User: The target is the middle domain of a Mur ligase protein from Monoglobus.

Target sequence: MIRINNSLIINAESPNEIKNVIIDDLDIITCGLSLKSSVTASSIDDSGFLYCIQRGFSTCGSDEIILPQEFKIGWDKKAENIYPCLELVTLMLVSGKTPDEISENIYFYN

Starting minibinder: KRLPFIMRNKNGSIALIFTLEDIATKEEAEETVDKIGKKFGDEEQTEKAYKLVDKLFESGNFDLDYIIEKAIELKILNIKGFKIK

The predicted pose of the binder on its target:
Amino acid sequence: MIRINNSLIINAESPNEIKNVIIDDLDIITCGLSLKSSVTASSIDDSGFLYCIQRGFSTCGSDEIILPQEFKIGWDKKAENIYPCLELVTLMLVSGKTPDEISENIYFYN
Amino acid sequence: KRLPFIMRNKNGSIALIFTLEDIATKEEAEETVDKIGKKFGDEEQTEKAYKLVDKLFESGNFDLDYIIEKAIELKILNIKGFKIK
């Protein structure tokens, strides 16, 4: 038996595409550079950025909700497009990695 | 047992993350890809997701790090590079 537990990560700058993709039982997690999105980035510089959860969301495999919080992510240089980085960190969180695990172990090479 | 899986819209504006909550057969994973691919309406991204299923079941490796690595190879994730310890 397969049970699907889905989360939809979207780029908040492309909202019209959401209208064509509605799947029941989805938790929608938005990535953006504003206070409206579920996750965002701040303190963006050549060494990294602060990954910010602005609204809680569910993870796969637990009853727990990830609560609003922030943690640093490092990179070798500033990304031209930060959205893939936001998406990957969000994927890791949804898949059950902790903020500490991600912050300590993930480093982007842009 | 939960097995994370990734599927993406062609333009990269929407990513769907889902898990298989039981030990899944390849056929069950392919049925899930088909269901979601019909919702996204993108044949190219659906084919990439089928290829990801192939890689996972051929290798028998369902670790998140491996899945991410293969998703990058298949251009499902648009990451140039990253390190995981």

Reply: All structures and binding outcomes here are computed predictions, not measurements.

User: The first trial is I14G. The binder's Ile14 rests against the target's Leu8, Ile10, Glu17 and Val21. What does this replacement do to binding?

Reply: It strengthens predicted binding and becomes the baseline. Gly14 gives up that packing but forms a backbone hydrogen bond with target Asn11. Shedding bulk may let the two backbones pair more closely, outweighing a salt bridge and some packing lost elsewhere.

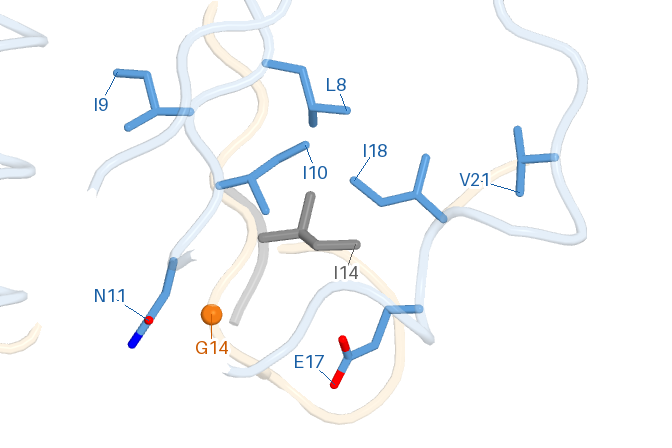
I14G near target Leu8, Ile10, Asn11, Glu17 and Val21, with the old side chain gray, the new residue orange and target residues blue. These views use one predicted model apiece and draw its polar contacts as dashes; the description keeps to bonds found in a majority of the models.

User: Binder Arg8 forms a salt bridge with target Glu87. Would R8K help or hurt the interaction?

Reply: It is predicted to hurt, so Arg8 stays. Lysine keeps the salt bridge, but the binder shifts on the target. Arginine's longer reach and broader charged group may hold the geometry better.

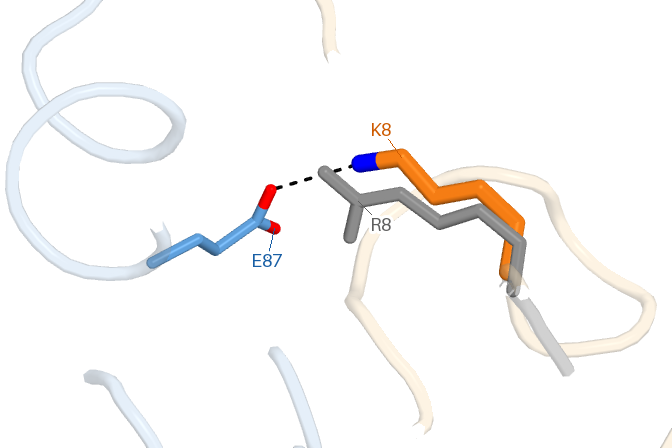
R8K beside target Glu87, with the old binder superimposed on the new pose.

User: Binder Leu16 shares a backbone hydrogen bond with target Ile9. If L16V goes in, what happens to binding?

Reply: Predicted binding stays put, and so does the baseline. Val16 only grazes target Asn6, Ser7 and Leu8, which suggests that little depends on this side chain.

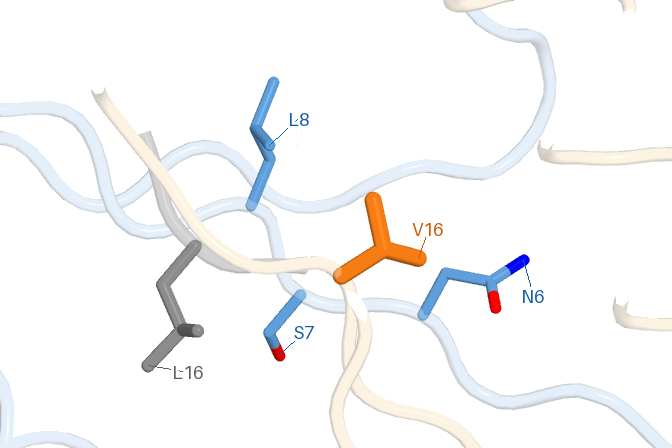
L16V near target Asn6, Ser7 and Leu8, with the old binder superimposed on the new pose.

User: Asp22, in a binder loop, just brushes target Met1. What does D22W do?

Reply: Nothing notable in the prediction, so it is dropped. The tryptophan finds no lasting contact, probably because it sits too far from the target.

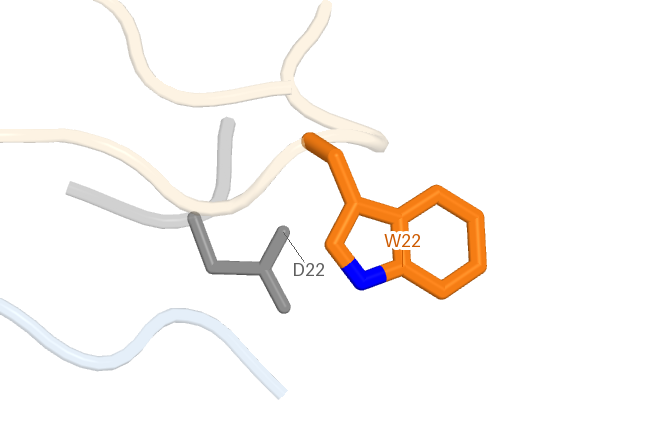
D22W, with the old binder superimposed on the new pose and no target residue near enough to draw.

User: Leu20, on the binder's second strand, lies against target Cys60. Would L20E help or hurt?

Reply: It hurts predicted binding badly, and Leu20 stays. Glu20 meets target Asn5 instead, the pose shifts, and binder Leu16 and Phe18 form backbone bonds with target Arg3. A charge in this hydrophobic position may push the strand out of register.

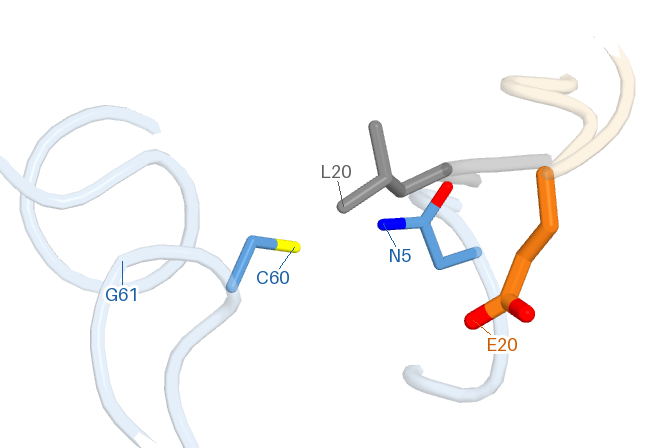
L20E with target Asn5, Cys60 and Gly61.

User: Leu77, in a binder loop, touches Leu91 on a target helix. What happens with L77K?

Reply: Predicted binding falls sharply, so the baseline stands. The variant cannot be placed reliably, leaving its contacts unknown. Burying a charge against a hydrophobic helix face is a plausible cause.

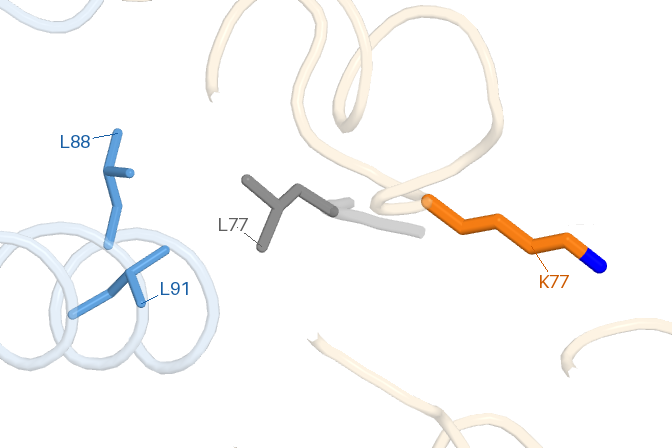
L77K near target Leu88 and Leu91, with the variant superimposed on the earlier design's pose.

User: Ile6, on the binder's first strand, also touches target Leu91. What does I6M do to binding?

Reply: It weakens modelled binding and is not kept. Met6 still reaches Leu91, and contacts appear elsewhere, so these don't explain the loss. Perhaps beta-branched isoleucine supports the strand better than flexible methionine.

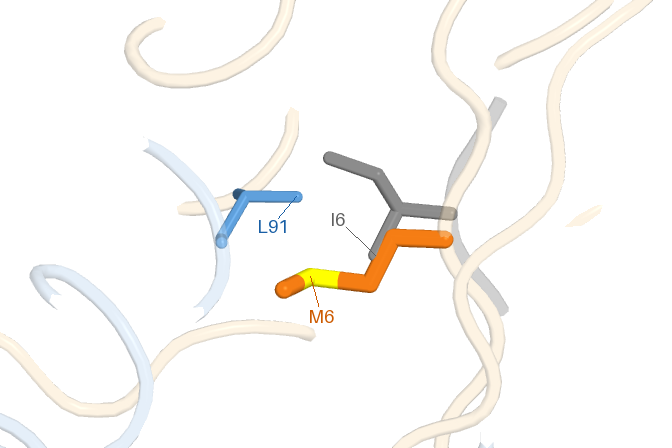
I6M beside target Leu91.

User: Back to binder Leu77, against target Leu91. Would L77Y help or hurt?

Reply: Hurt, according to the prediction, so leucine stays. Tyr77 lies against target Pro84 and Leu88 instead, while binder Phe82 loses its contact with Leu88. The ring may be too bulky for leucine's place.

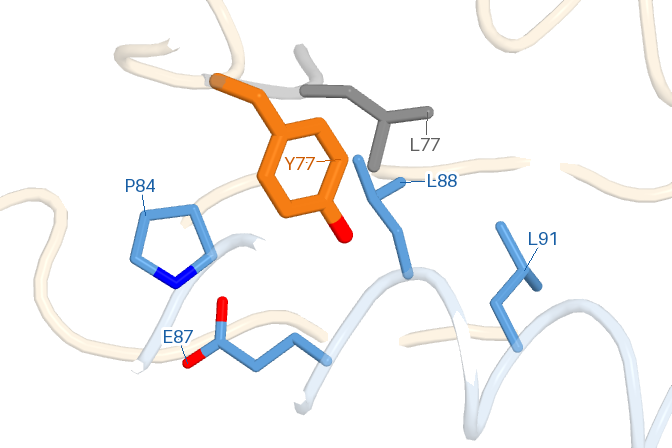
L77Y among target Pro84, Glu87, Leu88 and Leu91.

User: Phe82, on the binder's third strand, nestles among target Leu88, Ile106 and Phe108. If F82I goes in, what happens?

Reply: Predicted binding increases, and F82I joins I14G in the baseline. Ile82 touches the same residues, and packing appears elsewhere, including binder Pro4 against target Ser95. A smaller, strand-favoring side chain may let the surfaces settle together.

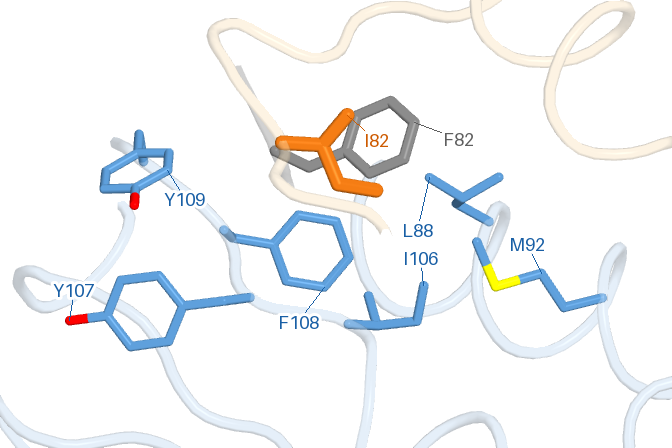
F82I among target Leu88, Met92, Ile106 and Phe108.

User: Binder Ala15 pairs its backbone with target Ile9, and both touches and hydrogen-bonds to target Glu87. What does A15L do?

Reply: It strengthens computed binding and is carried forward. Leu15 keeps the Ile9 pairing and Glu87 packing, though not the bond to Glu87. Binder Leu16 and Ile17 gain contacts with target Ile23 and Ser7, respectively, while binder Glu21 loses its hold on target Arg3. Leucine probably fills space that alanine leaves open.

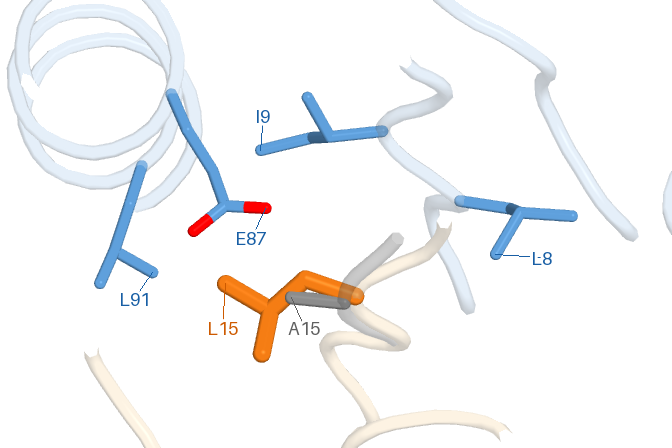
A15L with target Leu8, Ile9, Glu87 and Leu91.

User: In this baseline, binder Leu77 still meets target Leu91. Would L77N help or hurt?

Reply: It is expected to hurt a great deal, and is discarded. Asn77 only skims target Pro84, Glu87 and Leu88. Taken with lysine and tyrosine, this suggests the site needs a medium-sized aliphatic side chain.

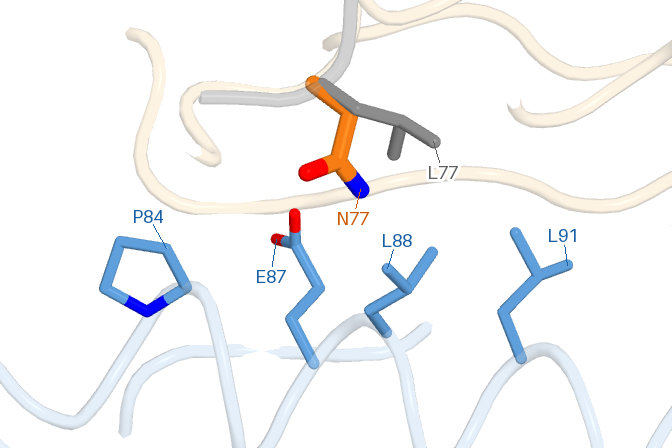
L77N near target Pro84, Glu87, Leu88 and Leu91.

User: Binder Ile82 contacts target Leu88, Ile106 and Phe108. What happens if I82F restores the ring?

Reply: Predicted binding decreases, so Ile82 stays. Phe82 keeps target Leu88 and Phe108 but trades Ile106 for Met92. Isoleucine thus appears to fit better with or without binder Leu15.

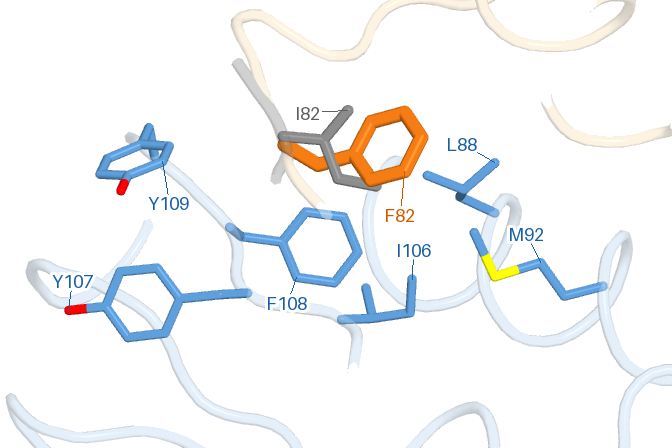
I82F among target Leu88, Met92, Ile106 and Phe108.

User: Binder Thr19 leans on target Cys60. What does T19V do to binding?

Reply: Modelled binding holds steady, and the baseline keeps threonine. Valine has a similar shape and also touches Cys60, so the hydroxyl seems to matter little.

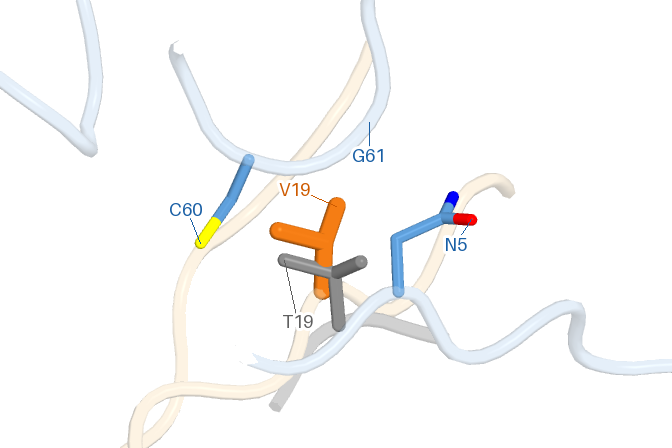
T19V with target Asn5, Cys60 and Gly61.

User: Binder Gly14 now makes only faint contact with target Leu8, Ile9, Ile10 and Ile18. Would G14V help or hurt?

Reply: Neither, really, in the prediction, so Gly14 remains. Val14 rests on target Leu8. Glycine is evidently not essential: valine may fit where the larger isoleucine crowds, though that comparison involves a different baseline.

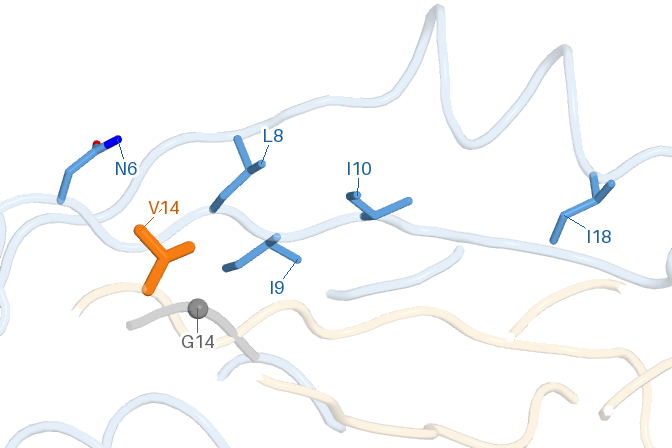
G14V near target Leu8, Ile9, Ile10 and Ile18.

User: Phe40, on the binder's first helix, touches target Leu8 and Val21. What happens with F40W?

Reply: Predicted binding stays about level, and the replacement is not adopted. Trp40 reaches target Leu26 instead, apparently exchanging one hydrophobic patch for another of similar value.

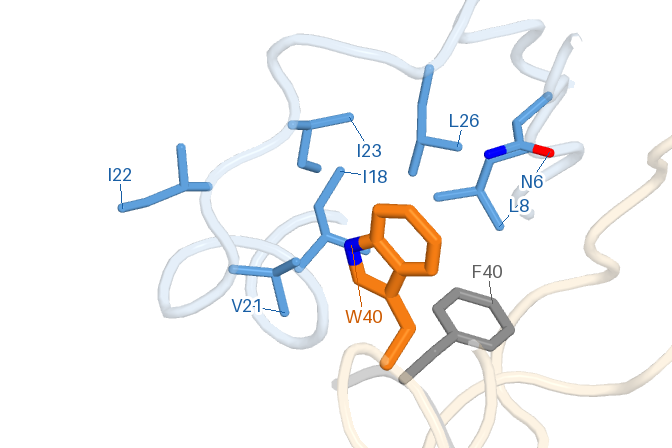
F40W with target Leu8, Val21, Ile23 and Leu26.

User: Binder Ile17 pairs its backbone with target Ser7 and sits against Ser7, Ile9, Cys60 and Leu91. What does I17V do?

Reply: Computed binding hardly moves, so Ile17 stays. Val17 keeps the backbone bond and target Cys60 and Leu91, while swapping the Ser7 and Ile9 packing for Val94. Either branched side chain seems adequate.

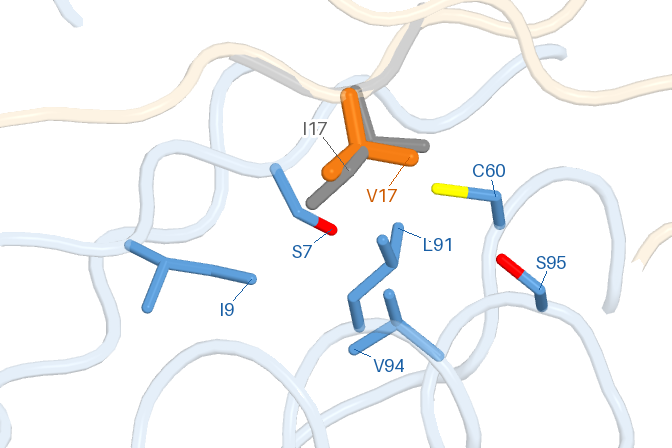
I17V among target Ser7, Ile9, Cys60, Leu91 and Val94.

User: Binder Leu16 now lies against target Leu8 and Ile23. Would L16I help or hurt?

Reply: Neither is predicted, and the baseline is unchanged. Ile16 makes only glancing contact with target Ser7, Leu8 and Leu26. As with valine, looser packing here seems to cost little.

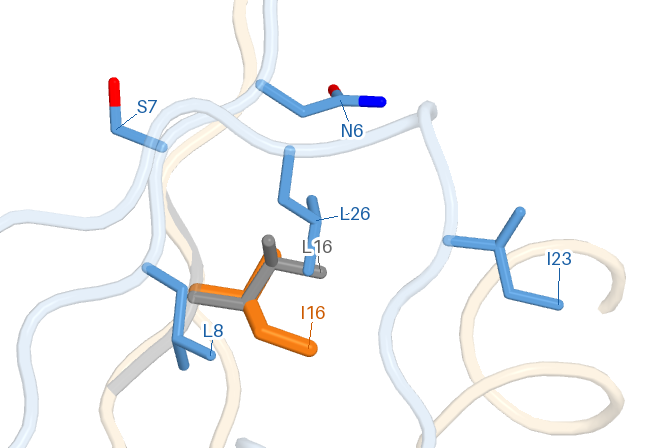
L16I near target Ser7, Leu8, Ile23 and Leu26.

User: Which design is best overall?

Reply: The one carrying I14G/A15L/F82I. It is predicted to bind far better than the start, and its interface is modelled with confidence.

Final sequence: KRLPFIMRNKNGSGLLIFTLEDIATKEEAEETVDKIGKKFGDEEQTEKAYKLVDKLFESGNFDLDYIIEKAIELKILNIKGIKIK

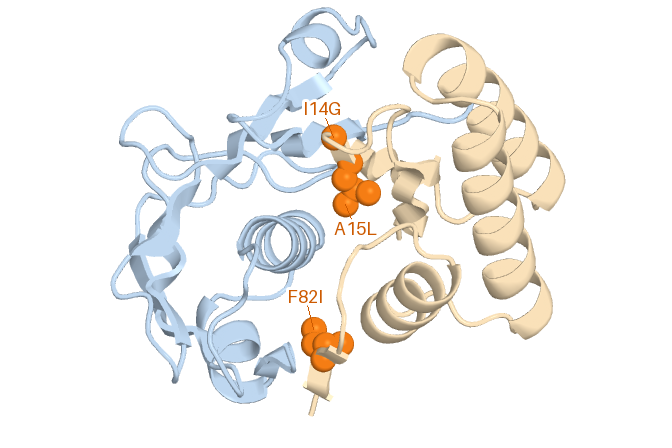
The final complex, with the target pale blue, the binder pale orange and the I14G/A15L/F82I replacements as orange spheres.

User: What does this target want from a binder?

Reply: The predictions favor backbone pairing along two target strands, with hydrophobic packing on a target helix. Binder Leu15 and Ile17 pair with target Ile9 and Ser7, while binder Gly81, Lys83 and Lys85 pair with target Tyr109, Tyr107 and Asn105. Binder Ile6, Leu64, Ile68, Leu77, Ile79 and Ile82 cover the helix face around target Leu88, Leu91 and Met92. Salt bridges join binder Arg8 and Asp65 to target Glu87 and Lys97.

On the binder, the predictions prefer leucine at 15 and 77, isoleucine at 6 and 82, arginine at 8, and glycine or valine at 14. Conservative replacements at 16, 17, 19 and 40 make little difference, as does tryptophan at 22. They disfavor methionine at 6, lysine at 8, isoleucine at 14, tyrosine at 77 and phenylalanine at 82. Above all, they argue against trading hydrophobic contact for glutamate at 20, or for a charged or small polar side chain at 77.